# A nanobody against a bacterial TfoX/Sxy family protein, one swap at a time

A tryptophan near the start of the target, a bacterial TfoX/Sxy family protein, is the landmark of this largely helical site. Its broad ring joins a leucine and a methionine to form a nonpolar surface among acidic residues and arginines.

Target sequence: MARDWLLEEMVREALGDTTGITEKAMFGGLCWLLDGHLLCAASQKGMMVRLGKGEDGWALAHPEIVTVTMGERTMPGWVRVPPGPSRDDDMLRRNLIDKAVTFVARLSSKPGLR

Starting nanobody: QVQLVESGGGLVQAGGSLRLSCAASRYIRGPNVVAWFRRAPGKEREFVAAIKVADGSTYYADSVKGRFTISRDHAKNTVSLQMNSLRPEDTAVYYCAIFSYDETGGTYRHKTYWGQGTRVTVSA

Predicted starting complex, target first:
Amino acid sequence: MARDWLLEEMVREALGDTTGITEKAMFGGLCWLLDGHLLCAASQKGMMVRLGKGEDGWALAHPEIVTVTMGERTMPGWVRVPPGPSRDDDMLRRNLIDKAVTFVARLSSKPGLR
Amino acid sequence: QVQLVESGGGLVQAGGSLRLSCAASRYIRGPNVVAWFRRAPGKEREFVAAIKVADGSTYYADSVKGRFTISRDHAKNTVSLQMNSLRPEDTAVYYCAIFSYDETGGTYRHKTYWGQGTRVTVSA
């Protein structure tokens, strides 16, 4: 099974009482959406987090965090965090999730952004 | 309100053992994962160990693998952390957390319960 039951609970805890969250089983793991926009995902491969194009430099400064790739295509604004730091670094996980919520919430309030 | 109570902390020499326990002050509906975290002086809280209630699956932080064992007593509805081969760097306040579903007003929602912590000091 590719699901990471511990990391999923840690992500839920970091999301707290955020309204508009839905969960979907996708990409061999669990994905969270905010008002229908992809927000983040968790699996045994760690976390994928949507920080936004041009707003991910602080996270990419972390030595183990990389830009998400889909095949040979990079996905600017999406970062991947390995399973170790995802589970073990409580503050990093909370900061990533908080920034992702902030970014994705702007997508709902700005119709020209996709 | 639900309170988690940790017990079993104390002072121990390096190489020694301690057993921590965690119990809820009242029934918690739908516990899914029970976990231990710790906070050393001047450091951020970090994950230690977790157990999945449904099937007993476990995770451990790399720093404690092979030394710590998390277990659950179904009859007493308690969770324990057996800490062996303790080192000075294990000195911290240890917190129990329960990740659960809670029904309030006829709706289900995720709820995390935290304990107040129990102090573990490992002397050289």
């Amino acid at each position: 099974m590719a699901r990471d039951w511990l990391l999923e609970e840690m992500v839920r805890e970091a999301l707290g009482d955020t309204t508009g969250i839905t969960e979907k089983a996708m990409f061999g793991g669990l994905c969270w959406l905010l008002d229908g926009h992809l927000l983040c995902a968790a699996s045994q491969k760690g976390m994928m987090v949507r920080l936004g194009k041009g707003e991910d430099g602080w996270a990419l400064a972390h030595p183990e965090i990389v830009t998400v790739t889909m095949g040979e295509r990079t996905m600017p604004g999406w970062v991947r965090v390995p399973p170790g730091p995802s589970r073990d670094d409580d503050m990093l996980r909370r900061n990533l999730i908080d920034k992702a919520v902030t970014f994705v919430a702007r997508l709902s309030s700005k119709p020209g952004l996709r | 309100q639900v309170q988690l109570v940790e017990s079993g902390g104390g002072l121990v020499q390096a190489g020694g053992s301690l057993r921590l326990s965690c119990a809820a002050s009242r029934y918690i509906r739908g516990p899914n994962v029970v976990a231990w975290f710790r906070r050393a002086p001047g450091k951020e809280r970090e994950f230690v160990a977790a157990i999945k209630v449904a099937d007993g699956s476990t995770y451990y932080a790399d720093s404690v693998k092979g030394r710590f064992t998390i277990s659950r007593d179904h009859a007493k509805n308690t969770v324990s952390l057996q800490m062996n081969s303790l080192r000075p760097e294990d000195t911290a306040v240890y917190y129990c957390a329960i990740f659960s579903y809670d029904e309030t007003g006829g709706t289900y929602r995720h709820k995390t319960y935290w304990g107040q912590g129990t102090r573990v000091t490992v002397s050289a």

Every structure and every statement about binding here comes from computation, not experiment. Residues are numbered sequentially along each chain, rather than by an antibody scheme.

In the starting model, the nanobody used its framework and all three binding loops (CDRs). CDR1 met target W5 and E9, while CDR2 gathered around target W5 and L6. CDR3 lay along target E9, R12 and E13. Framework residues F37 and F47 covered target M10, and framework R45 formed a salt bridge with target D90.

## Round 1: H110→P

Swapping H110→P in CDR3 reduced predicted binding. The histidine had rested against target R12 and hydrogen-bonded to it. Proline kept the contact but lost the bond, while binder N32 settled against target E9. Proline has no polar side-chain atoms and restricts the backbone, and either property may have mattered. The starting design remained the running best.

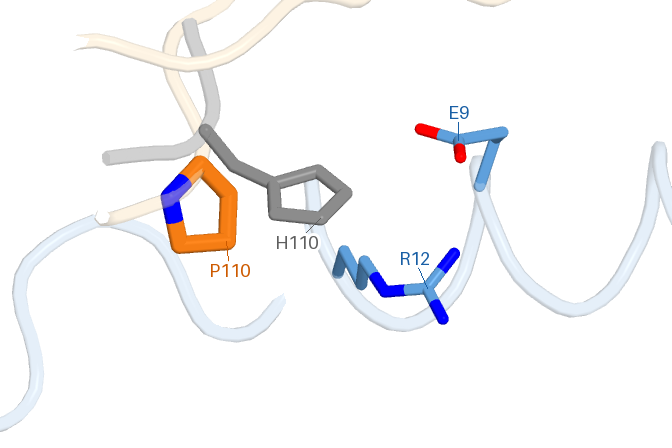
H110→P near target E9 and R12, with the old side chain in gray, the new one in orange and target residues in blue. Here and below, any dashes link polar atoms that lie close in one sampled model; only those that persist from model to model count as bonds in the text.

## Round 2: V33→I

With V33→I in CDR1, the modelled interaction got weaker. Valine had nestled against target W5 and E9, and isoleucine, longer by one carbon, reached target L6 as well. The extra reach brought no benefit, perhaps because the space already fitted valine closely. Valine stayed.

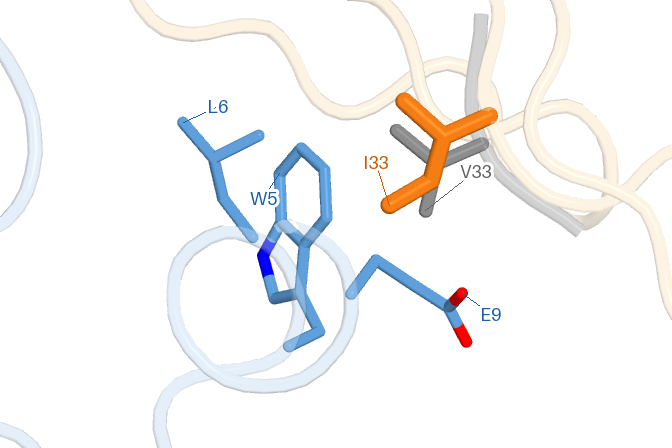
V33→I beside target W5, L6 and E9.

## Round 3: N32→D

Predicted affinity decreased sharply after N32→D in CDR1. Asparagine had hydrogen-bonded to target E9, whereas aspartate held no steady contact with the target. The two side chains are nearly the same shape, but the swap replaces a hydrogen-bond donor with a negative charge, which the glutamate probably repelled. The swap was dropped.

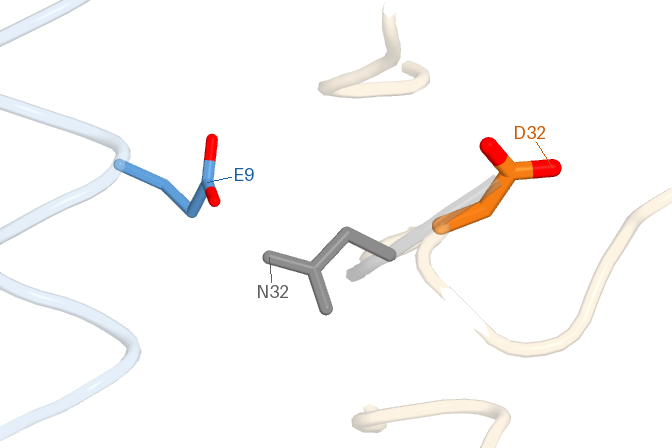
N32→D with target E9.

## Round 4: H110→E

The CDR3 swap H110→E was predicted to diminish binding greatly. Glutamate might seem a natural partner for target R12, to which the histidine had hydrogen-bonded. However, the variant could not be placed reliably on the target, so there were no new contacts to explain the loss. Histidine was retained.

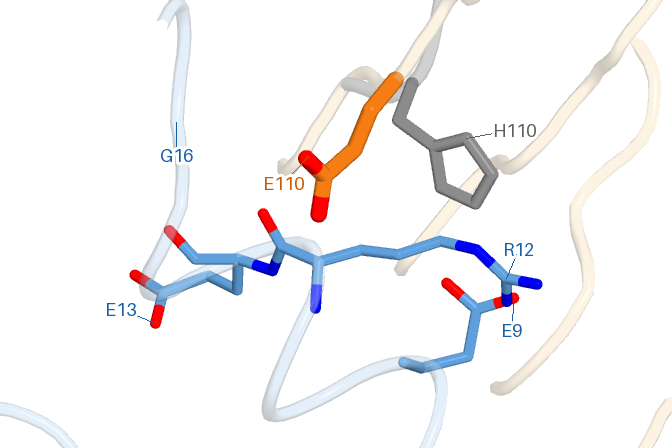
H110→E laid onto the earlier design's pose, with target E9, R12, E13 and G16.

## Round 5: Y59→Q

In CDR2, Y59→Q reduced predicted binding. Tyrosine had spread across target D4, W5, L6 and R87. Glutamine hydrogen-bonded to D4 and still touched W5, but let go of L6 and R87.

Elsewhere, binder N32 gained contact with target E9, binder F47 left target M10, and binder R45 and E46 came near like charges on target R93 and D88, respectively. The new bond apparently could not replace a broad ring, and the swap was discarded.

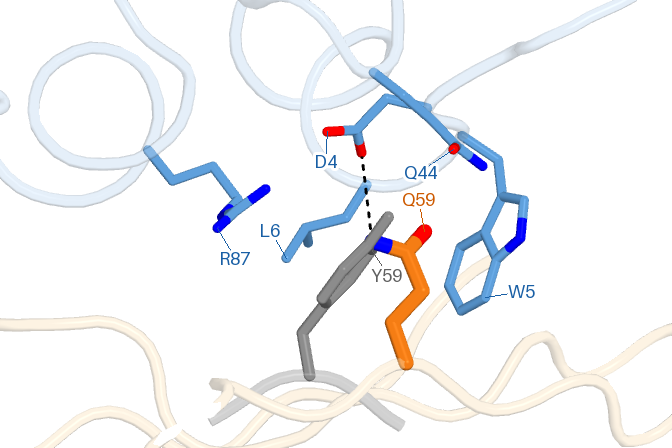
Y59→Q among target D4, W5, L6, Q44 and R87.

## Round 6: V33→P

Predicted affinity decreased with V33→P in CDR1. Proline preserved valine's contact with target W5 but not with target E9, and binder S57 went from lying against W5 to hydrogen-bonding with it. Together with the isoleucine result, this suggested that the position needed valine's particular shape as well as its nonpolar character. The running best did not change.

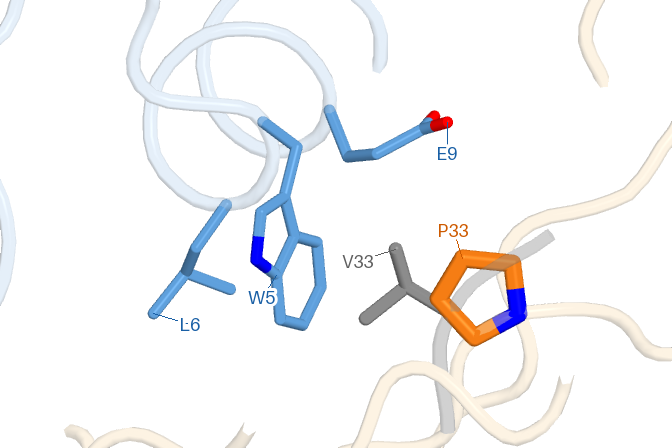
V33→P alongside target W5, L6 and E9.

## Round 7: N32→Y

N32→Y in CDR1 made the modelled interaction much weaker. A small amide bonded to target E9 gave way to a large aromatic ring, and no dependable bound arrangement emerged. Crowding was a possible cause, though no contacts were available to confirm it. Asparagine stayed.

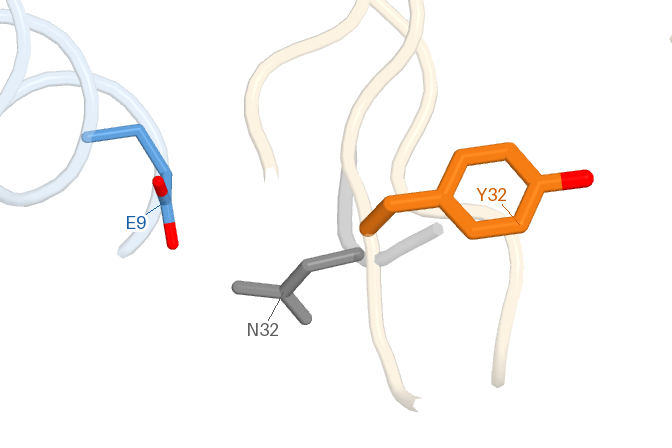
N32→Y with target E9.

## Round 8: F99→Y

After F99→Y in CDR3, predicted binding was greatly reduced. Phenylalanine had lain against target E9 and E13, and glutamates do offer a ring some nonpolar surface along their carbon stems. Tyrosine adds only a hydroxyl, yet the nanobody's placement became uncertain. That polar group may have lacked room or a partner, and the swap was not kept.

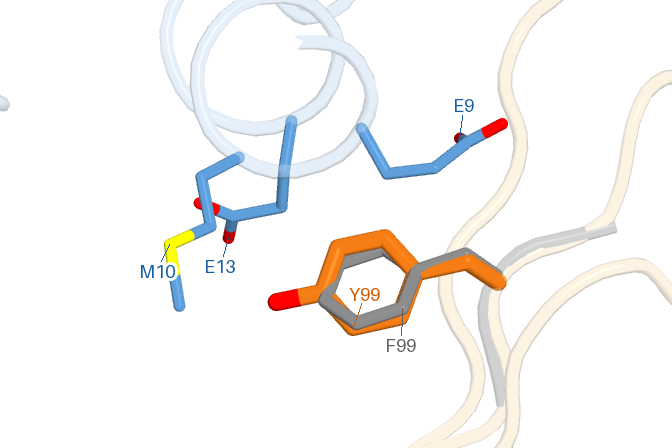
F99→Y superimposed on the earlier design's pose, with target E9, M10 and E13.

## Round 9: N32→H

The swap N32→H in CDR1 was predicted to diminish binding severely. Histidine can donate a hydrogen bond, so in principle it could have taken over asparagine's link to target E9. The model yielded no trustworthy complex, hinting that size and geometry mattered too. The starting design was still the running best.

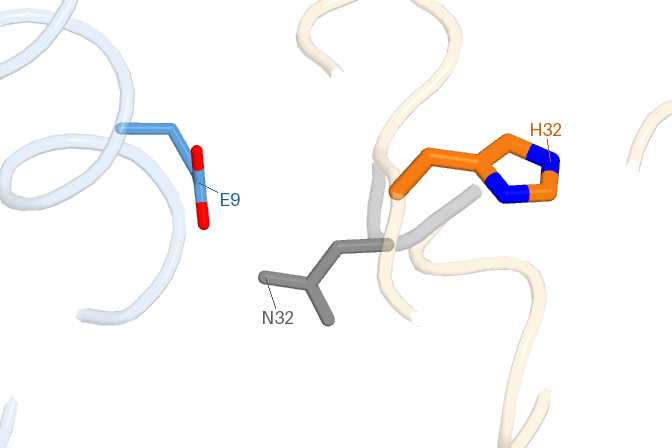
N32→H shown with target E9.

## Round 10: H110→Y

Predicted affinity decreased steeply with H110→Y in CDR3. Tyrosine still leaned on target R12 and extended to target E23, on a strand, which it touched and hydrogen-bonded. The bond to R12 disappeared, but proline had lost that too at a smaller cost. The larger ring may have fitted poorly, although the contacts did not explain so large a drop. Histidine stayed.

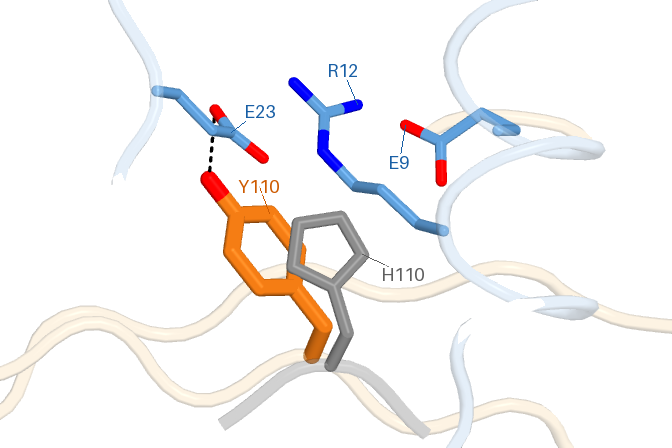
H110→Y near target E9, R12 and E23.

## Round 11: Y59→E

With Y59→E in CDR2, the modelled interaction got far weaker. Glutamate retained contact with target W5 and L6, lost target D4, and formed a salt bridge with target R87. As with glutamine, a new polar interaction did not make up for the ring. Stripping water from a charge beside nonpolar residues is costly, which may be why glutamate fared even worse. Tyrosine was kept.

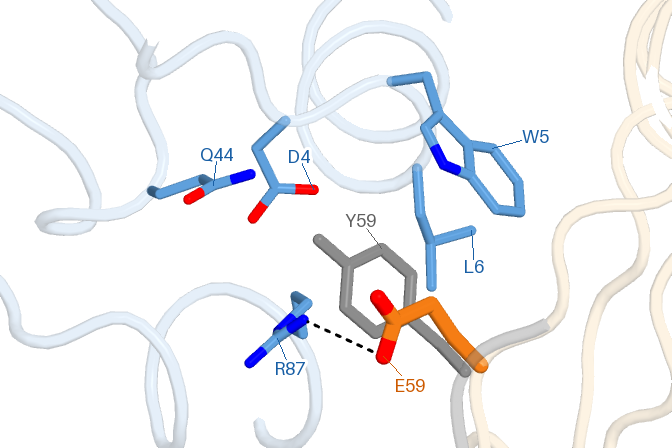
Y59→E among target D4, W5, L6, Q44 and R87.

## Round 12: T58→I

T58→I in CDR2 reduced predicted binding. Both threonine and isoleucine only grazed target W5, so the local contacts offered no explanation. Farther off, binder F99 lost contact with target E13, suggesting a shift in how the nanobody sat. The swap was set aside.

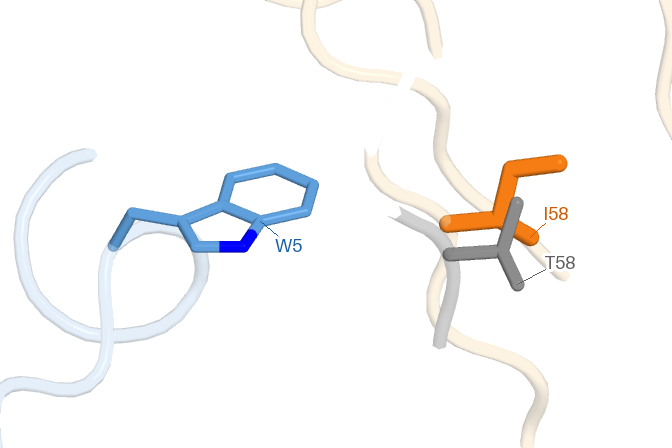
T58→I with target W5.

## Round 13: K52→R

K52→R in CDR2 improved predicted binding. Lysine had rested against target W5, and arginine did the same. Both are positive, but arginine ends in a flat guanidinium group that can lie against an aromatic face. A better fit to the tryptophan was therefore plausible, though the contacts alone did not show it. The design carrying R52 became the running best.

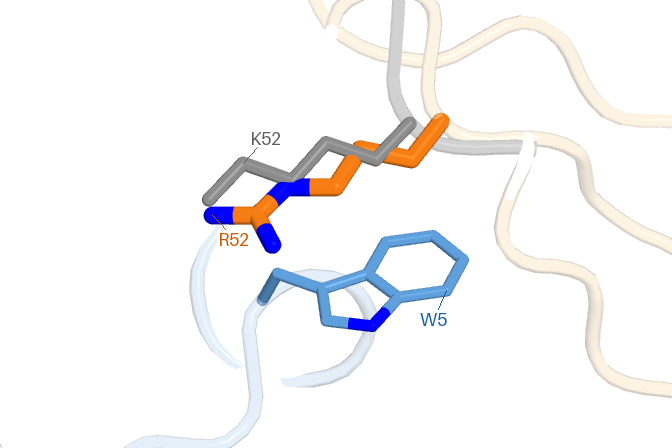
K52→R with target W5.

## Round 14: F99→N

Made on the R52 design, F99→N in CDR3 greatly decreased predicted affinity. The ring that had spanned target E9 and E13 became a short polar amide, and the variant found no convincing position on the target. Asparagine probably supplied too little nonpolar surface for this stretch of helix. Phenylalanine stayed.

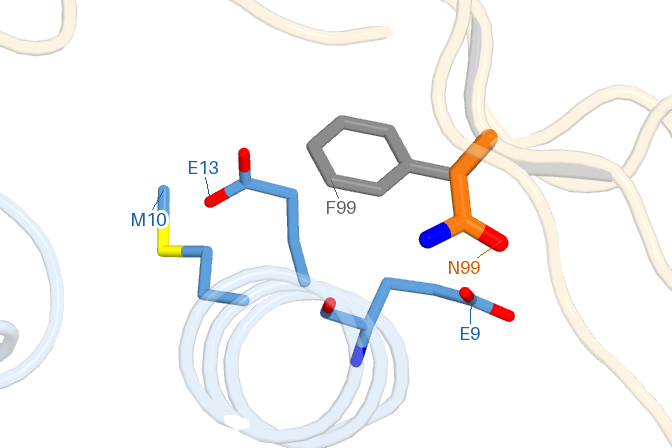
F99→N laid onto the earlier design's pose, with target E9, M10 and E13.

## Round 15: F99→K

The modelled interaction got much weaker with F99→K in CDR3. Charge alone would recommend lysine beside target E9 and E13, yet the complex could not be modelled with confidence. The result suggested that phenylalanine's shape and packing counted for more here than an opposite charge. The swap was dropped.

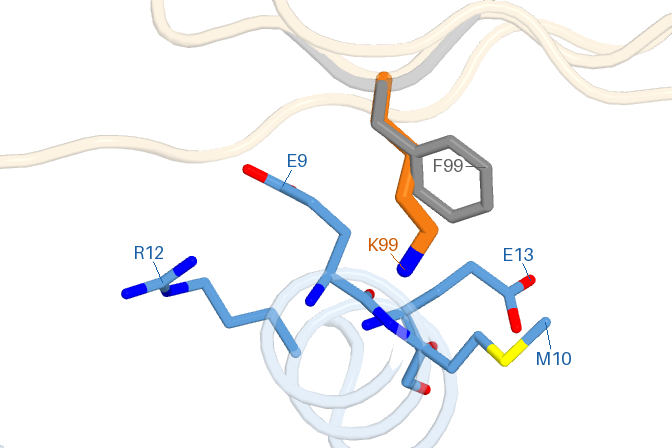
F99→K overlaid on the earlier design's pose, with target E9, M10, R12 and E13.

## Round 16: H110→R

H110→R in CDR3 was predicted to diminish binding sharply. In the running best, histidine touched target R12 and now directed its hydrogen bond to target E9. Arginine lost that bond and pressed its own positive charge close to R12. Meanwhile, binder F99 gained contact with target M10 and binder A50 parted from target W5.

Repulsion may have contributed, but glutamate and tyrosine had also done badly here, so charge was unlikely to be the whole explanation. Histidine was retained.

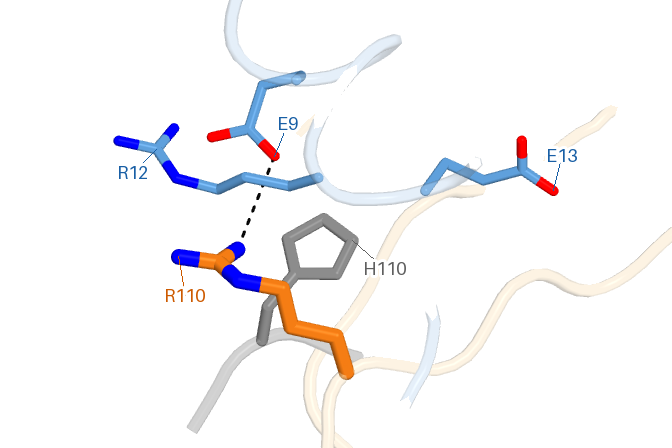
H110→R beside target E9, R12 and E13.

## Round 17: F99→W

Predicted binding was reduced by F99→W in CDR3. Tryptophan maintained the contacts with target E9 and E13 and added target M10, but binder A50 lost touch with target W5. This was the mildest loss among the replacements for F99, consistent with a position that preferred a mostly nonpolar ring and had little room to spare. The running best kept phenylalanine.

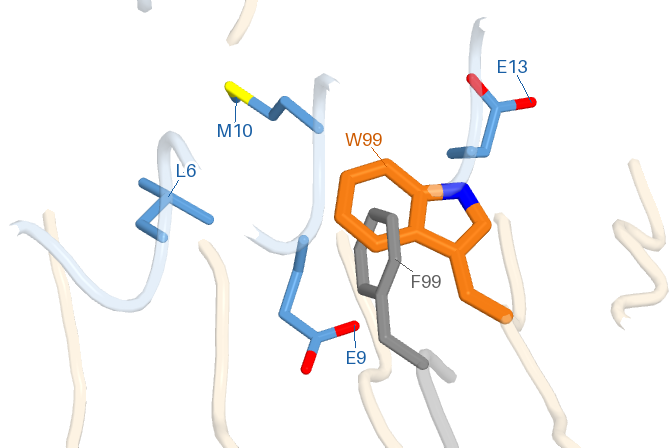
F99→W among target L6, E9, M10 and E13.

## Round 18: N32→W

A large decrease in predicted affinity followed N32→W in CDR1. Tryptophan hydrogen-bonded to target E9, as asparagine had, and also lay against it, while binder A50 again separated from target W5. Keeping a bond to E9 was evidently not enough. As with tyrosine and histidine, a bulky ring may have disturbed the surrounding fit, and the swap was discarded.

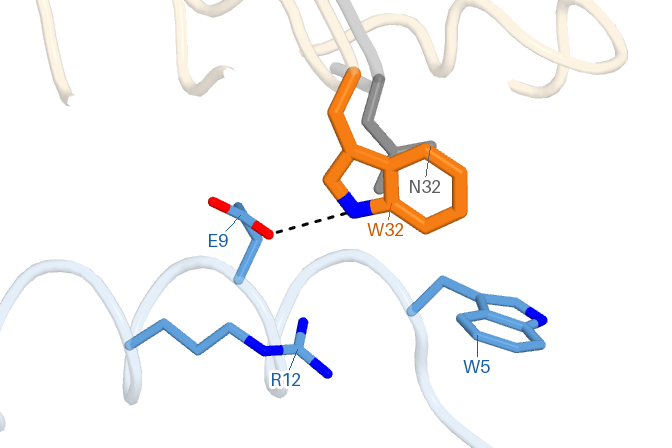
N32→W near target W5, E9 and R12.

## Round 19: Y101→R

The CDR3 swap Y101→R was predicted to boost binding. Tyrosine had only brushed target E9 and R12. Arginine sat near R12, a pairing of like charges that would normally be unfavorable, so the contacts did not explain the gain. Longer-range attraction to target E9 and E23 was conceivable, but no salt bridge appeared. R101 was carried forward alongside R52.

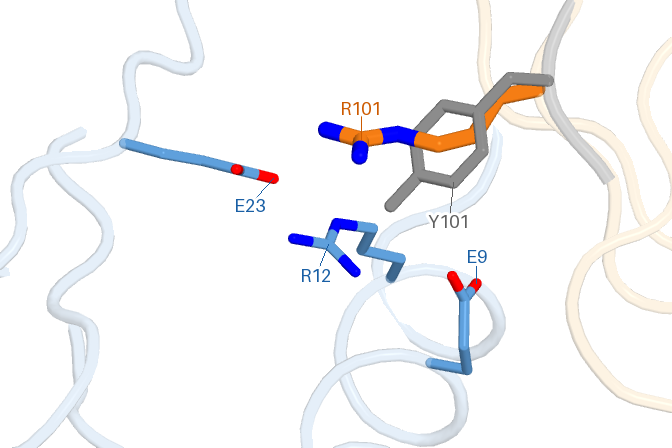
Y101→R near target E9, R12 and E23.

## The resulting design

The best design overall combined K52→R and Y101→R. Its predicted binding was improved over the start, and its interface was modelled with confidence.

Final sequence: QVQLVESGGGLVQAGGSLRLSCAASRYIRGPNVVAWFRRAPGKEREFVAAIRVADGSTYYADSVKGRFTISRDHAKNTVSLQMNSLRPEDTAVYYCAIFSRDETGGTYRHKTYWGQGTRVTVSA

Most starting contacts persisted, with some rearrangement. Binder Y59 now lay against target L6 and R87 and hydrogen-bonded to target D88, while binder H110 touched target R12 without a hydrogen bond.

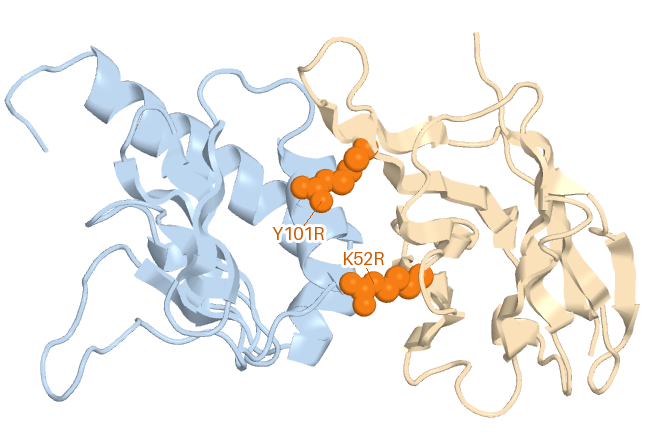
The whole final complex, with the target in pale blue, the binder in pale orange and the side chains from K52→R and Y101→R as orange spheres.

## What this target wants from a binder

The predictions favored a close fit around target W5 and L6, supplied by binder V33, A50, R52, S57 and Y59. Valine was preferred to isoleucine or proline at binder position 33, arginine to lysine at 52, and tyrosine's ring to glutamine or glutamate at 59. Threonine did better than isoleucine at 58, despite its marginal contact.

Along target E9, R12 and E13, the predictions favored a small neutral hydrogen-bond donor, asparagine, at binder position 32, phenylalanine's plain ring at 99, and histidine at 110. They also favored arginine at 101, for reasons that remained unclear. Binder F37 and F47 against target M10, and binder R45 paired with target D90, anchored the framework in the model, but these positions were never varied.

The changes to avoid, on these predictions, were an acid or a ring at binder position 32, added polarity or bulk at 99, loss of the ring at 59, and proline, tyrosine, glutamate or arginine at 110. At those positions, preserving the existing fit served predicted binding better than adding a contact or matching a nearby charge.